# Design review: a minibinder for a Tissierellia SAF domain protein

## The starting design

The target was a SAF domain protein from Tissierellia, possibly a single domain of it, and the binder was an 82-residue minibinder. Structures and changes in binding were all computed, and none was checked by experiment.

Target sequence: MLTMNGKLNELAEQGKYIKVAIVGAGKMGKGLINQMSRIKGMSPSLVVNRNIEKAVDAFLSAGIGQEDIVISNSLNKINYYLEKGKYIASEGYGHSNKG

Starting binder: MTLYEQMRRLADASRESGVNVVFFYPDSGAYISGPAGQELAILAAEVAFAIRDGEDFDRPLRRFARRMRELFPEYAEEFEED

The predicted pose of the binder on its target:
Amino acid sequence: MLTMNGKLNELAEQGKYIKVAIVGAGKMGKGLINQMSRIKGMSPSLVVNRNIEKAVDAFLSAGIGQEDIVISNSLNKINYYLEKGKYIASEGYGHSNKG
Amino acid sequence: MTLYEQMRRLADASRESGVNVVFFYPDSGAYISGPAGQELAILAAEVAFAIRDGEDFDRPLRRFARRMRELFPEYAEEFEED
């Protein structure tokens, strides 16, 4: 049985990530996003915040390049870009698609 | 609705949508860093793996909520498990 760090390391060795979505890009959320971005096998792939600029800033502060950040409130586009390995900033996750 | 309740609803929705994990954090001035931030990220990973593997995510989610209450007593109400 693998520890959590072992499971994360196995994903990273395969070039894969457990992808997480975070709602809230205030200081607390930004800090956690930054920590997650430093953990092998883990990706803070979706950040939802009503102020979209804060969501984008959370990614930038974690060292993610602007060319890899996509702004979208569309579930179809969000799922598409998640599969492409992009980082999605969304302002209205509950606006058009709750769940 | 508390942040814990919102996280649980989104974890249920994540099983149906292909998003592995969804977390809520207070929009606060407190910055999470260092060992506490890493601990919380690992607890979040436990929830994410449970969702991905179709397993019980309630137990790791409660563990995350309890740790949030311990680390940030000023937000304890938001992480109550009812």

The binder's short strand and the following loop paired with a target strand, making backbone hydrogen bonds to target Ala21 and Val23. That loop continued over target Met28, which binder Pro26, Ile32, Phe72 and Tyr75 all touched. The binder's second helix lay against the target's N-terminal helix, with binder Phe49 contacting target Met4, Lys7, Leu8, Leu11 and Ile18.

All swaps were in the binder, and each variant was compared with the parent sequence, the best design up to that point.

## The strand and adjoining loop

V21A+I32E changed a strand valine that packed against target Val20 and a loop isoleucine that rested on target Met28. Predicted binding was essentially unchanged, and the parent sequence stayed. Ala21 only grazed the target and Glu32 made no lasting contact, but binder Met68 reached target Met28, perhaps offsetting the loss.

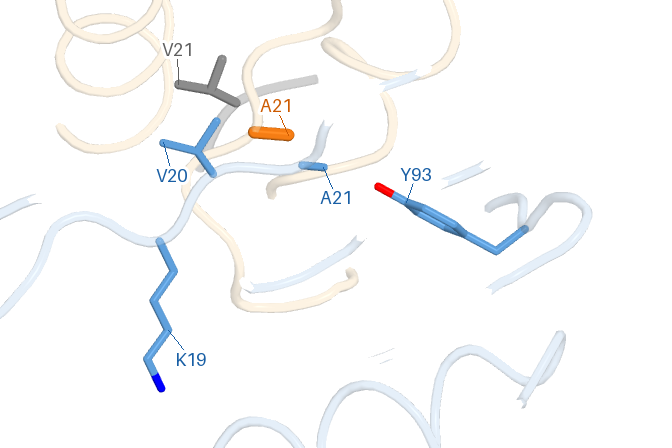
V21A beside target Lys19, Val20, Ala21 and Tyr93, with the old side chain gray, the new one orange and target residues blue. Only one of the repeated predictions is pictured each time, with dashes for its possible hydrogen bonds; some don't hold up in repeat predictions, and the text doesn't count them.

F24L+L40M+A45S+E46Y altered loop residue Phe24, on target Val23, and three second-helix residues: Leu40 brushed target Leu32, Ala45 met target Met4 and Met42, and Glu46 met target Met4. The variant was predicted to weaken binding and was dropped. The model could not place it reliably, so no single swap could be blamed.

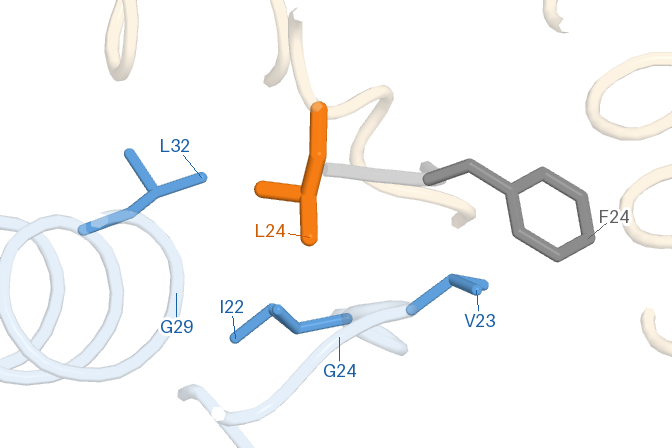
F24L with target Ile22, Val23, Gly24, Gly29 and Leu32.

F24P alone replaced the same phenylalanine on target Val23. Predicted binding improved, and this became the parent sequence. Pro24 made only light contact with that valine, so extra packing did not explain the gain. Proline restricts the backbone and may have held the loop in a suitable shape.

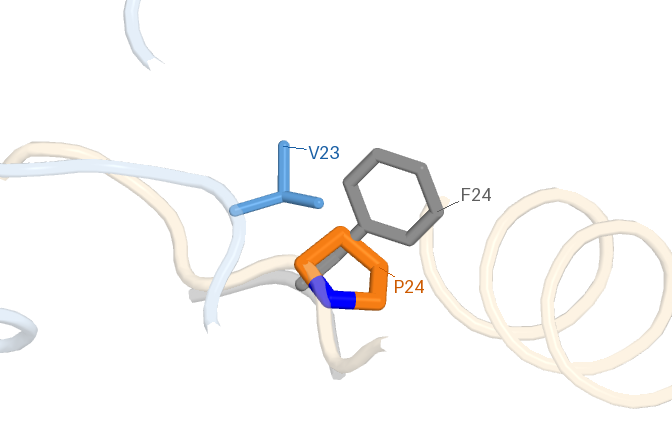
F24P next to target Val23.

Y31E+F79Y+E81P replaced a loop tyrosine lying on target Gly31 and two tail residues with no consistent target contact. The variant was more likely to bind, by the model, and all three swaps were kept. None of the new residues held a contact, but binder Asp27 gained a salt bridge to target Lys54 and binder Ile32 settled on target Gly31. The benefit may have come from a rearranged loop.

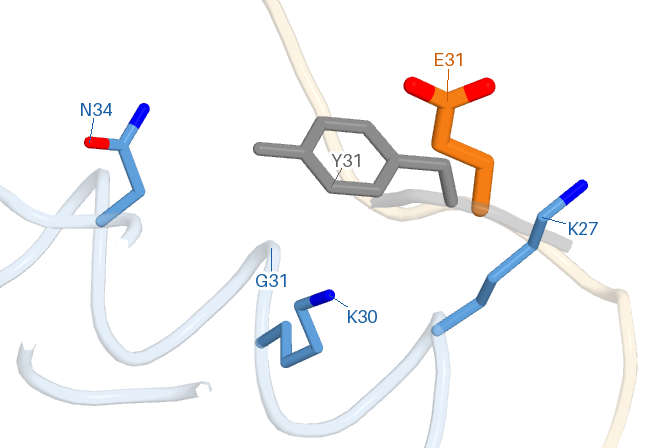
Y31E with target Lys27, Lys30, Gly31 and Asn34.

N20E+F23V changed a strand asparagine that hydrogen-bonded to the backbone of target Lys19, and a phenylalanine that packed on target Val20 while pairing with the target strand. The swaps were expected to reduce affinity and were discarded. Glu20 added contact with target Ile18, and Val23 kept the backbone bonds but no longer reached target Val20. Binder Ile32 also left target Gly31. Lost packing may have outweighed the additions.

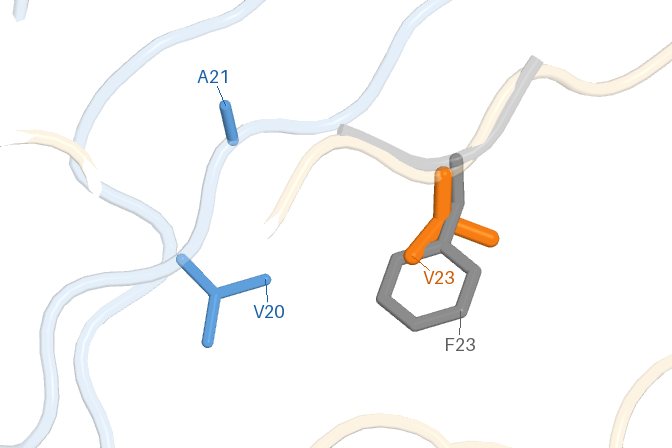
F23V beside target Val20 and Ala21.

## The tail, second helix and strand edge

E78V replaced a tail glutamate that had no stable contact with the target. Predicted binding was reduced, so the parent sequence stood. Val78 made no contact either. Binder Val19 gained packing, while binder Ser17 left target Leu75 and binder Pro26 left target Met28, suggesting an indirect effect.

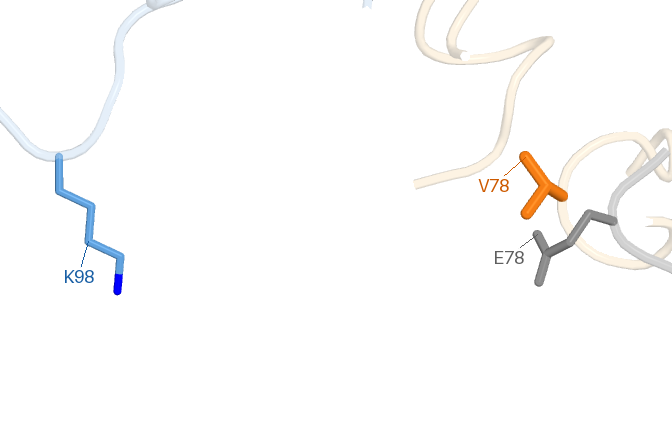
E78V with target Lys98.

Q38G removed a second-helix side chain that just brushed target Gln35. Predicted binding was about the same, and the swap was not kept. Gly38 brushed the same residue and binder Ser28 picked up target Met28. The glutamine had apparently contributed little in this setting.

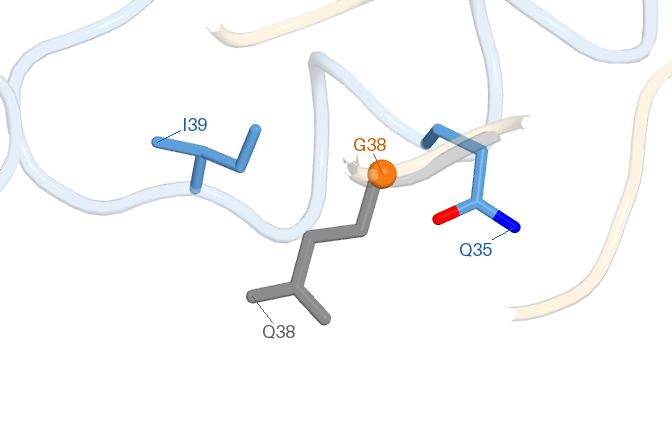
Q38G near target Gln35 and Ile39.

V19F+A41V+F49V+F72V changed Val19, on target Leu75; Ala41, lightly touching target residues including Met36 and Met42; Phe49, against the target's N-terminal helix; and Phe72, on target Met28. The variant was much less likely to bind, by the model, and was dropped. Phe19 spread over a broad patch including target Leu46, Ile78 and Tyr93, and Val41 packed more closely. However, Val49 reached only target Met4, and Val72 lost contact. Removing those aromatic rings was a plausible cause, though neither swap was tried alone.

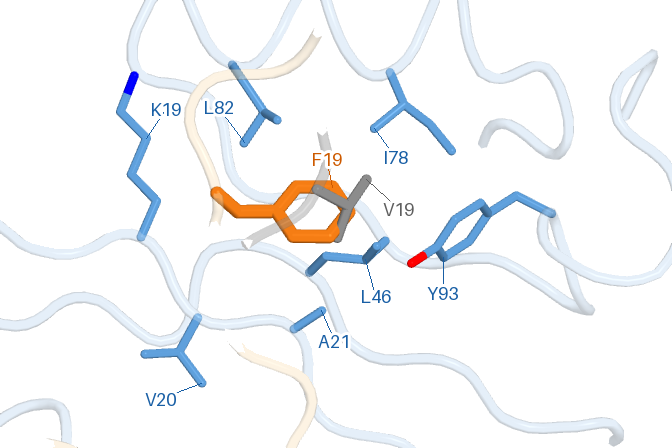
V19F among target Lys19, Val20, Ala21, Leu46, Ile78, Leu82 and Tyr93.

Q38L+E46I put hydrophobic residues in place of the glutamine near target Gln35 and the glutamate on target Met4. The pair was predicted to weaken binding sharply and was set aside. No dependable bound arrangement emerged, leaving no contacts to explain the result.

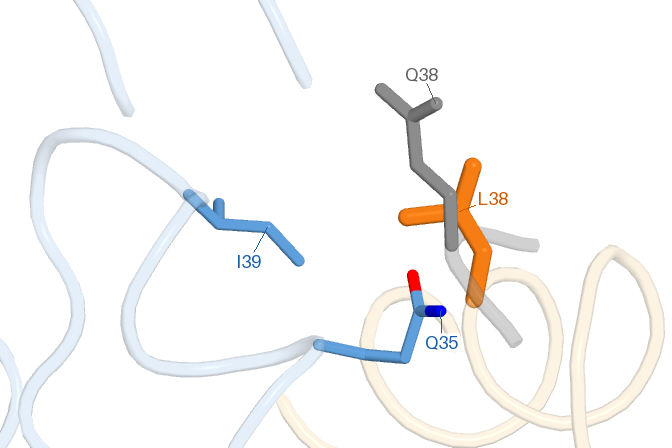
Q38L with target Gln35 and Ile39.

N20A+G37A replaced the asparagine bonded to the backbone of target Lys19 and a second-helix glycine that skimmed target Leu32 and Gln35. Predicted binding improved, and both swaps were carried forward. Ala20 packed against target Lys19 and Val20, and Ala37 against target Gln35. Binder Gln38 now hydrogen-bonded to target Gln35 and touched target Ile39. Alanine favors helices more than glycine does, so a steadier helix may have contributed.

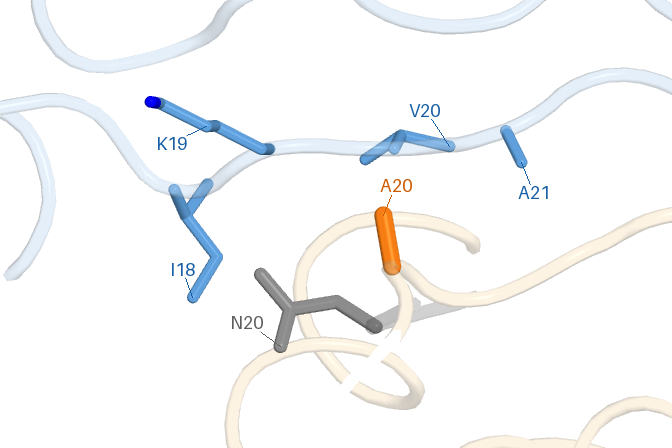
N20A along target Ile18, Lys19, Val20 and Ala21.

## The first helix and the loops flanking the strand

A11N changed a first-helix alanine with no regular target contact. The swap was expected to enhance affinity and entered the parent sequence. Asn11 also stayed clear of the target. Binder Val19 gained packing along target Lys19, Val20 and Ala21, while some backbone bonds to target Ala21 disappeared. These mixed changes did not clearly explain the gain.

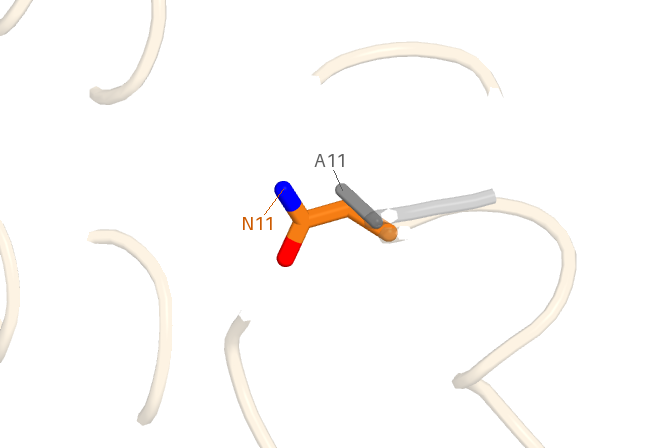
A11N, with no target residue close enough to be drawn.

S17R+V19I+Y25L+E46G changed Ser17, then out of contact; Val19, along the target strand; Tyr25, grazing target Met28; and Glu46, on target Met4. The set was predicted to strengthen binding and was adopted. Arg17 reached target Leu75, Ile19 met target Tyr93, and Gly46 scarcely touched target Met4. Leu25 packed against target Ile22, Met28 and Leu32 and formed a backbone bond to target Val23. Binder Glu31 also gained a salt bridge to target Lys27. Better hydrophobic fit and charge pairing probably helped, but the swaps could not be separated.

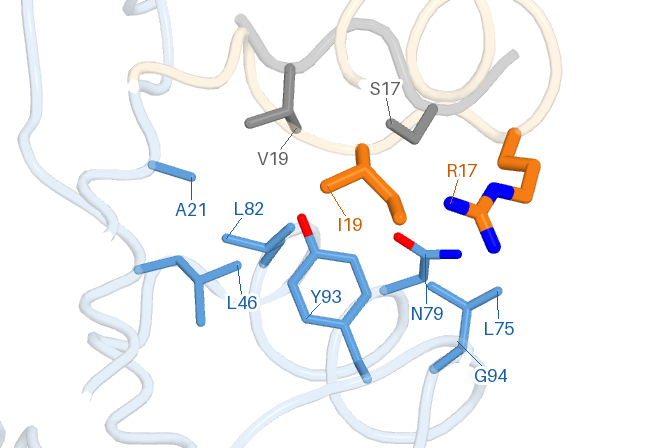
V19I and S17R with target Ala21, Leu46, Leu75, Asn79, Leu82, Tyr93 and Gly94.

S28E+Q38R replaced a loop serine lightly touching target Lys27 and Met28, and the glutamine on target Gln35. Predicted binding improved, making this the parent sequence. Glu28 formed a backbone bond to target Lys27 and a salt bridge to target Lys54, while Arg38 lay across target Gln35 and Ile39. An acid plausibly suited this lysine-bearing surface, and arginine's long aliphatic stem may have added packing.

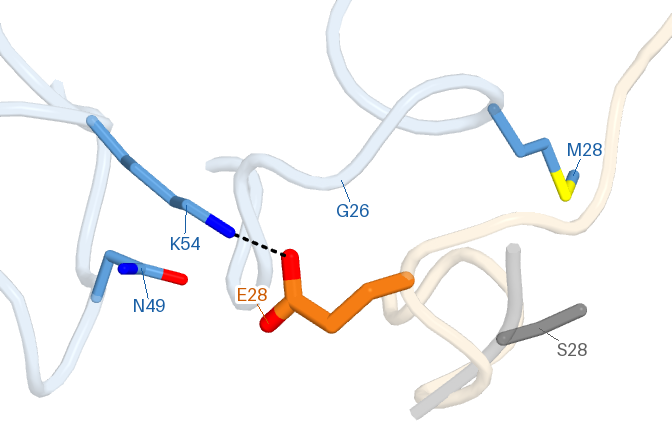
S28E with target Gly26, Met28, Asn49 and Lys54.

## The strand edge and the helix-facing surface

R17H+A20S+A48V changed Arg17, which rested on target Leu75 and hydrogen-bonded to target Asn79; Ala20, backbone-paired with target Lys19 and Ala21; and Ala48, on target Ile18. Predicted binding was greatly reduced, and the variant was dropped. His17 and Val48 kept similar partners. Ser20 hydrogen-bonded to the backbone of target Lys19, but the backbone-to-backbone pairing there was gone, and binder Ile19 left target Lys19 and Val20. A disrupted strand edge was a likely contributor.

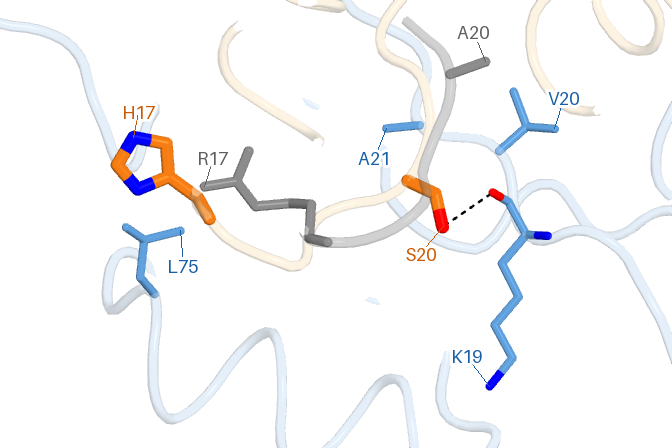
R17H and A20S with target Lys19, Val20, Ala21 and Leu75, the old binder overlaid on the new pose.

I19N+A45L replaced the isoleucine packed along the target strand and against target Leu82, and the alanine on target Leu8 and Met42. Predicted binding was roughly unchanged, and the parent sequence remained. The binder shifted, with Val21 taking over from Ala20 in pairing with target Lys19. Asn19 traded packing for a hydrogen bond to target Asn79, while Leu45 also reached target Met4 and Ile18. Gains and losses may have balanced.

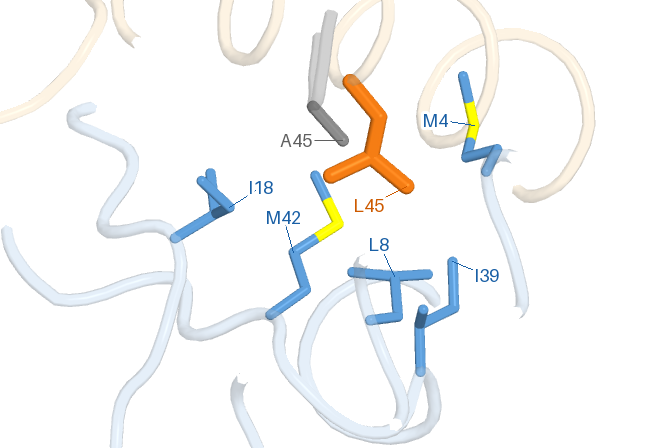
A45L among target Met4, Leu8, Ile18, Ile39 and Met42.

A45R alone changed that alanine on target Leu8 and Met42. It was expected to reduce affinity severely and was not kept. Arg45 hydrogen-bonded to the backbone of target Lys40 and still touched target Met42, but lost target Leu8. Binder Ala41 and Ile42 lost packing on target Met42 and Ile39, respectively. A long, charged side chain probably fitted this hydrophobic site poorly, whereas leucine had been tolerated alongside I19N.

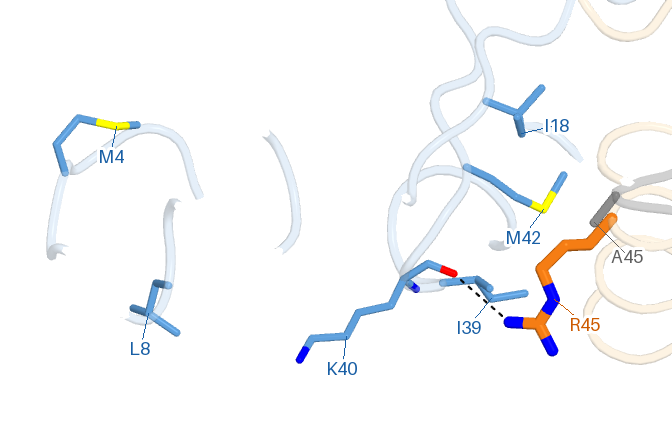
A45R with target Met4, Leu8, Ile18, Ile39, Lys40 and Met42.

## What the target wants from a binder

The best design came from the S28E+Q38R variant and also carried A11N, S17R, V19I, N20A, F24P, Y25L, Y31E, G37A, E46G, F79Y and E81P. Its predicted binding was greatly improved over the start, and its interface was modelled with confidence.

Final binder: MTLYEQMRRLNDASRERGIAVVFPLPDEGAEISGPAARELAILAAGVAFAIRDGEDFDRPLRRFARRMRELFPEYAEEYEPD

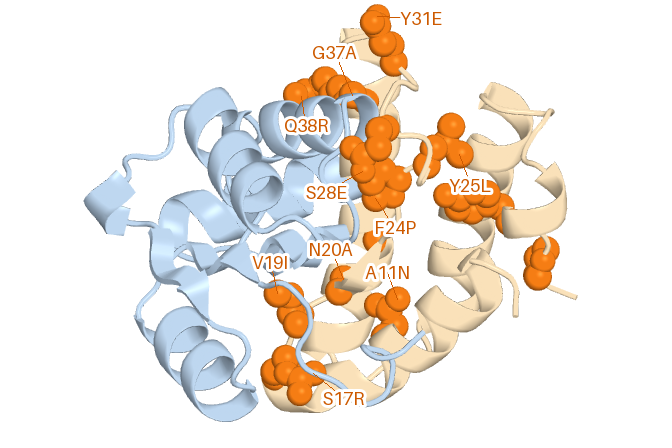
The final complex, with the target pale blue, the binder pale orange and side chains that differ from the start as orange spheres.

The predictions favored backbone pairing of binder Ala20 and Val22 with target Lys19, Ala21 and Val23, flanked by hydrophobic Ile19 and by Arg17 reaching target Leu75 and Asn79. In the following loop they favored proline at binder position 24, a preference tested on its own. Binder Leu25, Ile32, Met68 and Phe72 gave target Met28 a nonpolar surround, with acidic Glu28 and Glu31 facing target Lys54 and Lys27.

On the binder's second helix, the favored design had small Ala37, Ala41, Ala45 and Ala48 at close contacts, long Arg38 over target Gln35 and Ile39, and hydrophobic Ile42 and Phe49 against the target's N-terminal helix.

The predictions argued most clearly against arginine at binder position 45 and, less strongly, valine at 78. Shrinking binder Phe23, Phe49 or Phe72, placing serine or glutamate at 20, and putting a bulky hydrophobic residue at 46 all accompanied weaker predicted binding, but only in combination with other swaps, so those cautions were less certain.